# Side-chain swaps in a minibinder against SecB

The target was the protein-export protein SecB from Gammaproteobacteria.

Target sequence: MSDEEQNFSIARIYTRDLSLESPRAPQIFEKQWNPKLGLEVDVLNEKLNDTLYEVILKLGVTVKTDDEVAFLVEIQQAGVFVLQGFDEQTIEHILGSMCPNILFPYARETIDSLAVKATFPAPMLAPINFDAFMEQRKKPETN

Starting binder: SEERRLRLEYEAAYLPRMREESLADLEAALAEQRAAFVRENGGDPEALRRFERYQRQFIRAVLEFHDQQYEELLRRAQ

Co-folded model of the target and the binder:
Amino acid sequence: MSDEEQNFSIARIYTRDLSLESPRAPQIFEKQWNPKLGLEVDVLNEKLNDTLYEVILKLGVTVKTDDEVAFLVEIQQAGVFVLQGFDEQTIEHILGSMCPNILFPYARETIDSLAVKATFPAPMLAPINFDAFMEQRKKPETN
Amino acid sequence: SEERRLRLEYEAAYLPRMREESLADLEAALAEQRAAFVRENGGDPEALRRFERYQRQFIRAVLEFHDQQYEELLRRAQ
């Protein structure tokens, strides 16, 4: 006899790792501001025990002006989540899409704050479609 | 104490903003998922209600987490 009751909760949200670099400061501040943004995204997870998972949203943001790096931010925004009563396919979707969606605003705020502290305009990243991100990573090998 | 009040003011600006932004981004993502669910499942009302009940767990988790964080902040400020 079992009563399958689904439970999802957030135990903690934290910045796991963070870096800001402005390798061409102070000379870069004299350049005309013509920014081009590069964004790298990854999502990792680790099962900690029967019900706990750590999810890490990794973002790498590089902003260049006139082909010179203005600043670069790398962040690992993480959380610990409780998942109970879900099947395996649902767990994968929660960890790969729902959890990163919850973590992303925290990462975005940190990136924007650091850019401003480095005296550059905040990037204000657009929302990421993590469902689409998951589908792209599931592409089977081609033969 | 004055120091405790100043710390509360600093942290109290951050938590509500993260709550608001987390809910907004999550709600937008959930709306897109719900639209995809309807397209793939033909609009079966009972199936949609079950899917929406599943989705509400994530909204509840965000709200409960932020409420708990704010209550902890208040305890530390005492």

All structures and changes in binding described here were computed, not measured.

## Trial 1: E21I and V62F

In the starting design, the first parent, Glu21 on helix 1 formed a salt bridge with target Arg108, and Val62 on helix 2 touched target Ile102. The binder with E21I and V62F was predicted to be a comparable hit, so the parent stayed. Ile21 only grazed Arg108, while Phe62 met target Tyr106. The salt bridge may have been dispensable, or its loss offset.

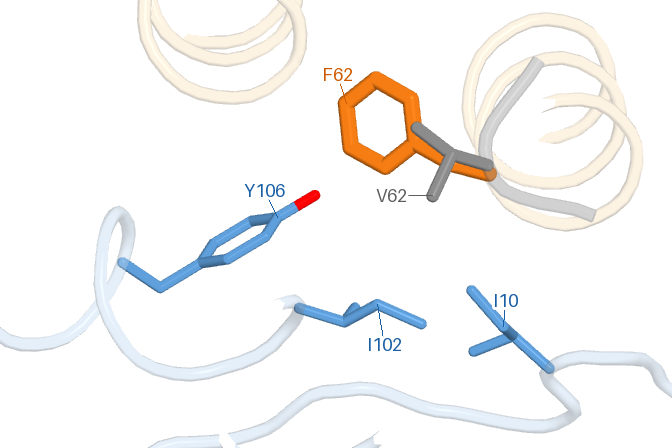
V62F, with the old side chain gray, the new one orange, and target Ile10, Ile102 and Tyr106 blue. Each close-up shows one of several predicted models, with close polar atoms joined by dashes; the description keeps to bonds found in a majority of the models.

## Trial 2: Y54F and E64R

On helix 2, Tyr54 rested against target Phe86 and Thr90, while Glu64 had no steady partner. For this binder, Y54F with E64R was modelled as binding-neutral and was not kept. Phe54 retained both contacts and added target Ile94; Arg64 hardly reached SecB. The tyrosine hydroxyl seemed unnecessary in this parent.

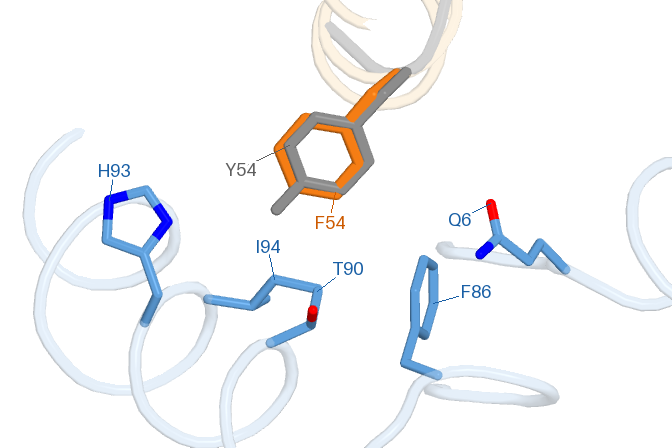
Y54F beside target Phe86, Thr90 and Ile94.

## Trial 3: F58Q and A61S

The binder's Phe58 lay among target Phe8, Ile94 and Met98, and its Ala61 touched target Phe8 and Ile10. Benchmarked against the parent, the F58Q/A61S variant ranked far lower for predicted binding. Gln58 held only Met98, while Ser61 hydrogen-bonded to the backbone of Phe8. A polar amide probably covered this hydrophobic patch poorly, although the swaps were not tested separately.

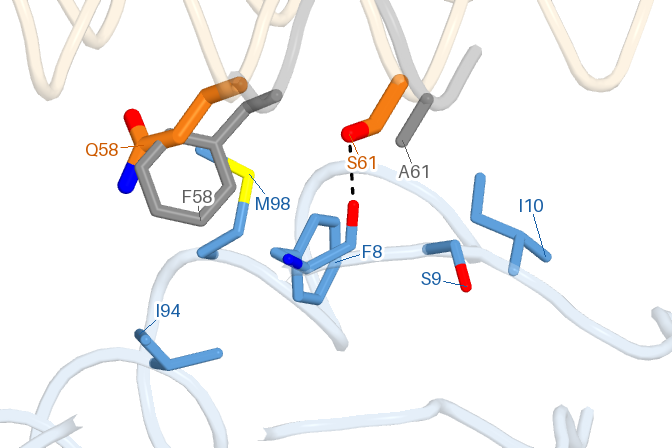
F58Q and A61S near target Phe8, Ile10, Ile94 and Met98.

## Trial 4: Q33R and Q57F

Gln33 on helix 1 hydrogen-bonded to target Asp131; Gln57 on helix 2 did so to target Gln6 and touched target Phe86. When Q33R and Q57F were introduced, the modelled complex was weaker than the parent's. Arg33 made a salt bridge with Asp131 and a hydrogen bond to target His93, while Phe57 lay against Gln6 and Phe86 without the hydrogen bond. These contacts did not readily explain the decline.

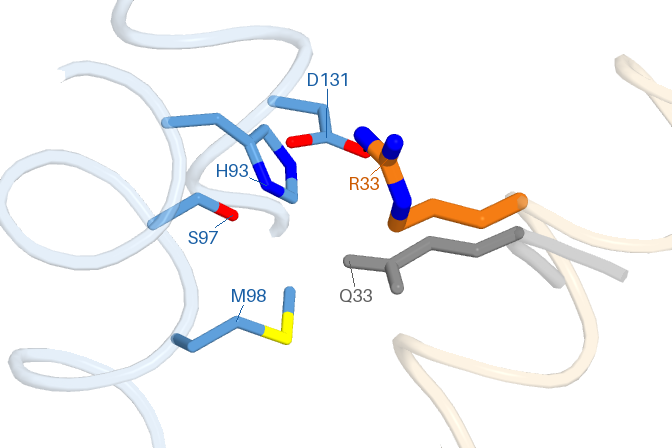
Q33R near target His93 and Asp131.

## Trial 5: R17K and Q57F

R17K replaced the helix 1 arginine that paired with target Glu109, and Q57F again replaced the glutamine beside target Gln6 and Phe86. The variant's engagement with SecB was expected to remain steady, and the parent stood. Lys17 only brushed Glu109, while Phe57 kept both neighbors. Tolerance of Q57F here cast suspicion on Q33R in trial 4.

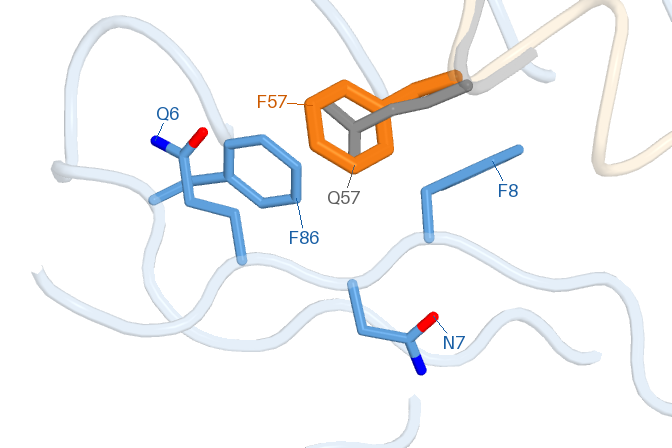
Q57F beside target Gln6 and Phe86.

## Trial 6: D25N and F65I

The binder's Asp25 touched target Pro105 and formed a salt bridge with target Arg108; its Phe65 covered target strand residues Ile10, Arg12 and Ile13. The computed call on D25N with F65I was far worse than the parent. The binder shifted, with Asn25 hydrogen-bonding to target Asn101 and Ile65 meeting target Ile10 and Tyr106. Losing the charge, the ring or both may have removed an anchor.

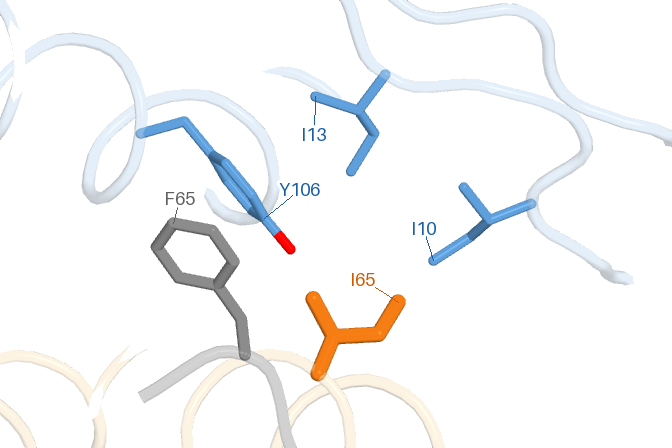
F65I near target Ile10, Ile13 and Tyr106, with the old binder overlaid on the new pose.

## Trial 7: Q57K and A61L

On helix 2, Gln57 contacted target Gln6 and Phe86, and Ala61 faced target Phe8 and Ile10. The binder with Q57K and A61L was predicted to be a far weaker hit than the parent. Lys57 scarcely reached Gln6, Leu61 retained only Phe8, and binder Tyr54 lost its packing. Leucine's bulk may have pushed the helix away, though lysine could share the blame.

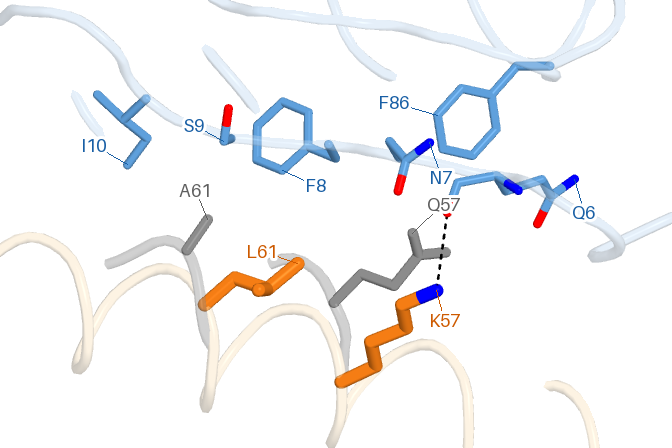
Q57K and A61L near target Gln6, Phe8, Ile10 and Phe86.

## Trial 8: Y10E and V62L

The binder's Tyr10 had no lasting contact with SecB, while its Val62 touched target Ile102. For this binder, Y10E with V62L helped predicted binding, and the variant became the parent. Glu10 stayed off the interface, while Leu62 reached target Ile10, and binder Met18 and Ser22 settled against target Pro105. The longer hydrophobic side chain plausibly fitted better, but neither swap was isolated.

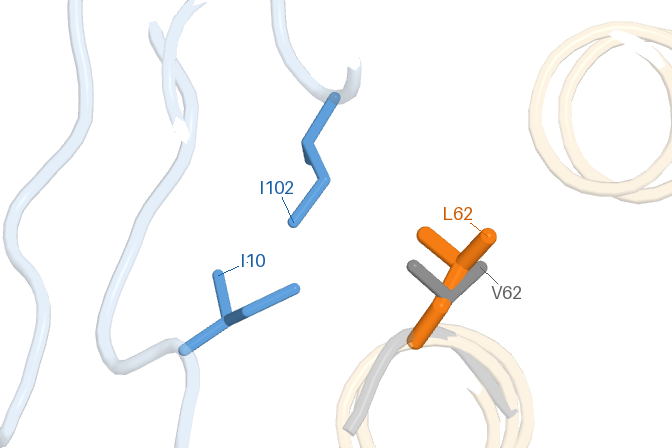
V62L with target Ile10 and Ile102.

## Trial 9: R17E and F58L

The parent's Arg17 paired with target Glu109, and its Phe58 contacted target Phe8, Ile94 and Met98. Against this parent, the R17E/F58L variant ranked lower for computed binding. Glu17 made no stable contact, and Leu58 lost Ile94. Repulsion between the two glutamates, thinner hydrophobic coverage or both could account for this.

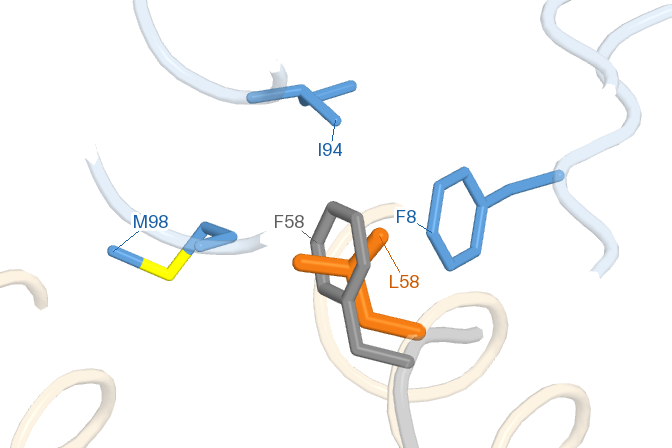
F58L among target Phe8, Ile94 and Met98.

## Trial 10: R17Y and A61Y

Tyrosines replaced binder Arg17, the partner of target Glu109, and binder Ala61, which touched target Phe8. With R17Y and A61Y introduced, the predicted complex was weaker than the parent's. Each ring lay against its predecessor's partner, but the salt bridge disappeared, and binder Leu26 and Leu62 lost target Ile102 and Ile10, respectively. As in trial 7, bulk at position 61 may have disturbed the packing.

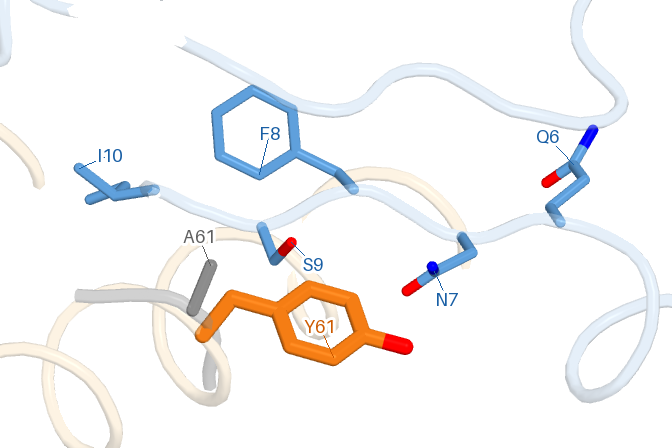
A61Y beside target Phe8, Ser9 and Ile10.

## Trial 11: R17H and A61S

R17H and A61S altered the same binder positions, facing target Glu109 and Phe8. Engagement with SecB was expected to hold steady, and neither swap was kept. His17 only skimmed Glu109, while Ser61 again hydrogen-bonded to the backbone of Phe8. A small residue thus seemed acceptable at position 61, pointing to F58Q as the main liability in trial 3.

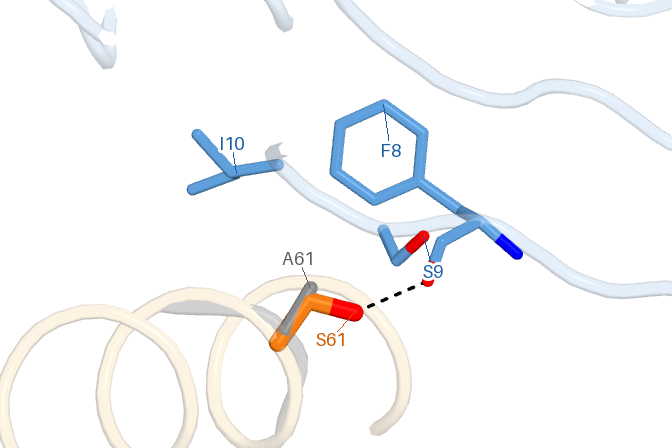
A61S beside target Phe8, Ser9 and Ile10.

## Trial 12: S22L and F58N

Ser22 on helix 1 touched target Pro105, and Phe58 on helix 2 spanned target Phe8, Ile94 and Met98. For S22L with F58N, the predicted call was far worse than the parent. The binder could not be placed reliably, leaving no contacts to interpret. A polar residue at position 58 was again a likely cause, though Leu22 might also have crowded the interface.

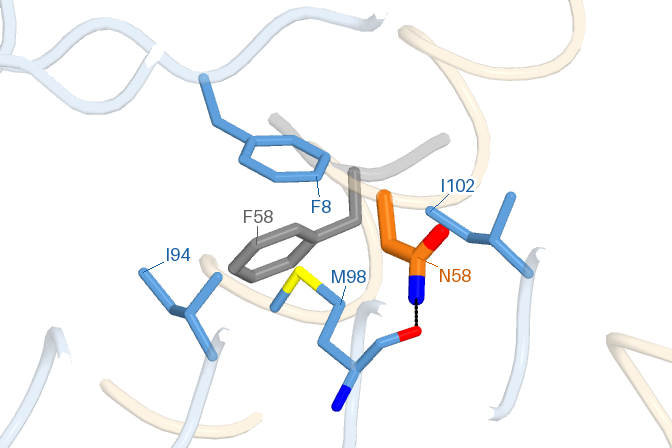
F58N with target Phe8, Ile94, Met98 and Ile102.

## Trial 13: Y54F and Q57I

The parent's Tyr54 touched target Phe86, Thr90 and Ile94, and its Gln57 contacted target Gln6 and Phe86. The binder with Y54F and Q57I was modelled as a comparable hit, leaving the parent in place. Phe54 preserved that packing, while Ile57 turned to target Phe8. The hydrogen bond to Gln6 again appeared expendable.

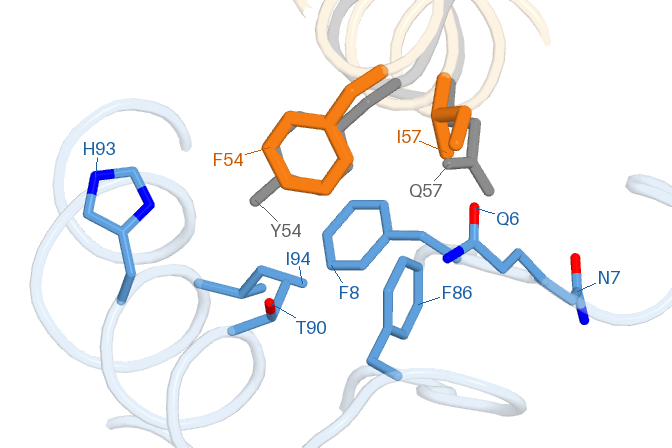
Y54F and Q57I near target Gln6, Phe8, Phe86, Thr90 and Ile94.

## Trial 14: S22A and L30F

On helix 1, Ser22 met target Pro105 and Leu30 met target Met98. For this binder, S22A with L30F was predicted to help binding, and both swaps were carried forward. Ala22 touched target Tyr106 as well as Pro105, and Phe30 stayed on Met98. Binder Gln33 and Tyr54 gained hydrogen bonds to target Ser97 and His93, respectively. Better nonpolar packing may have seated both helices more snugly, though the credit could not be divided.

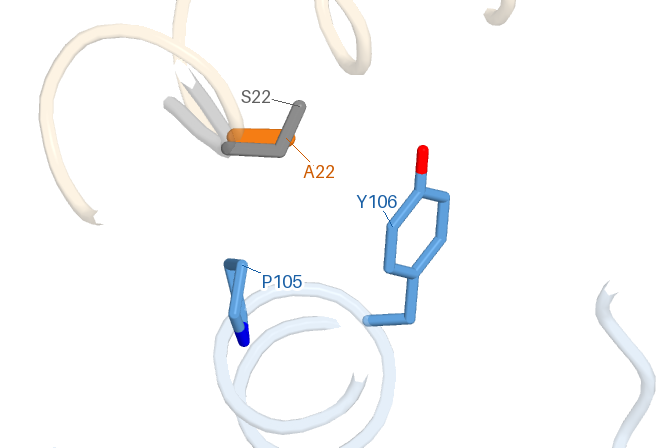
S22A beside target Pro105 and Tyr106.

## Trial 15: Q33R and L63E

The new parent's Gln33 hydrogen-bonded to target Ser97 and Asp131 and touched target Met98; its Leu63 had no steady partner. Benchmarked against that parent, the Q33R/L63E variant ranked lower for predicted binding. Arg33 formed a salt bridge with Asp131 and traded Ser97 for target His93, while binder Tyr54 lost its packing against His93 and Met98. With Glu63 still off the interface, arginine seemed the likelier cause.

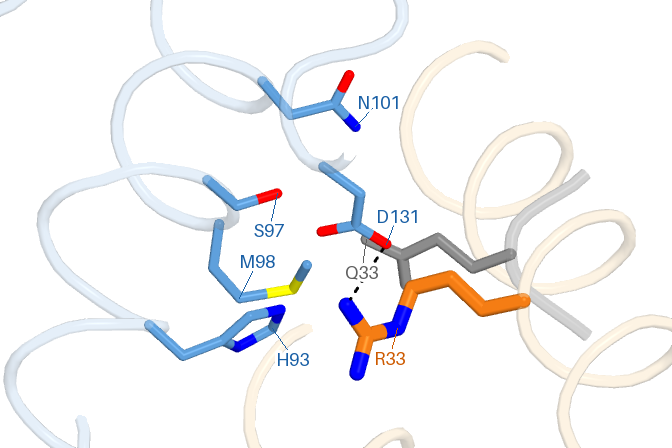
Q33R among target His93, Ser97, Met98 and Asp131.

## Trial 16: Q33R and Y54F

Binder Gln33 bridged target Ser97 and Asp131, while binder Tyr54 lay along target Thr90, His93, Ile94 and Met98, hydrogen-bonding to His93. When Q33R and Y54F were introduced, the computed complex was weaker than the parent's. Arg33 again engaged His93 and Asp131, Phe54 lost the hydrogen bond, and binder Ala22 lost its contacts. Q33R had accompanied a decline with every partner, suggesting a poor fit, although the missing hydroxyl may also have mattered here.

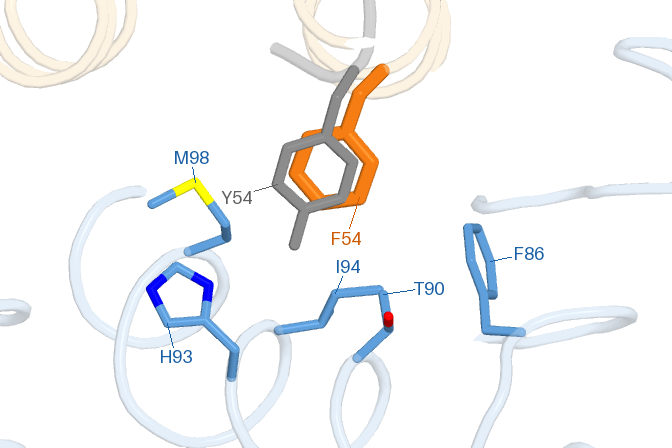
Y54F near target Phe86, Thr90, His93, Ile94 and Met98.

## The best design and what SecB wants

The best design came from trial 14 and carried Y10E, S22A, L30F and V62L. It was predicted to bind better than the start, with a confidently modelled interface.

Final binder: SEERRLRLEEEAAYLPRMREEALADLEAAFAEQRAAFVRENGGDPEALRRFERYQRQFIRALLEFHDQQYEELLRRAQ

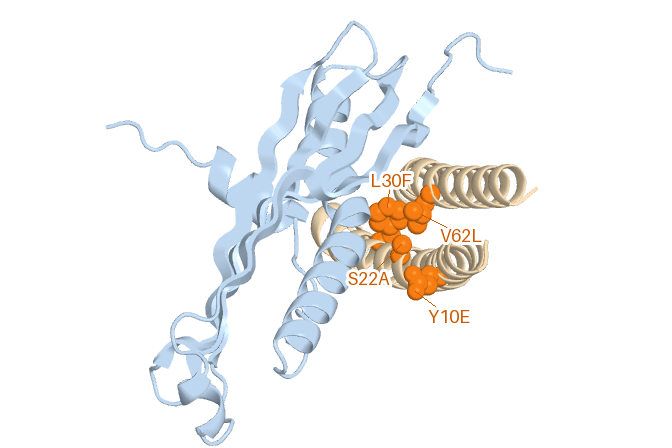
The final complex, with SecB pale blue, the binder pale orange, and side chains that differ from the start as orange spheres.

The predictions favored a hydrophobic face shared by both binder helices. On helix 2, that meant Phe58 against target Phe8, Ile94 and Met98, a small residue at 61, and Leu62 and Phe65 against target Ile10. On helix 1, it meant Met18 and a compact Ala22 against target Pro105 and Tyr106, Leu26 against target Ile102, and Phe30 against target Met98.

Among polar contacts, the favored design kept Asp25 paired with target Arg108, a neutral Gln33 between target Ser97 and Asp131, and His66, never varied, bonded to target Tyr106. Binder position 17 tolerated lysine or histidine, 57 tolerated phenylalanine or isoleucine, and 54 accepted phenylalanine in the earlier parents.

Because swaps came in pairs, individual effects remained inferences. The predictions disfavored variants with smaller or polar residues at binder position 58, bulk at 61, arginine at 33 despite its salt bridge, or the joint loss of Asp25 and Phe65.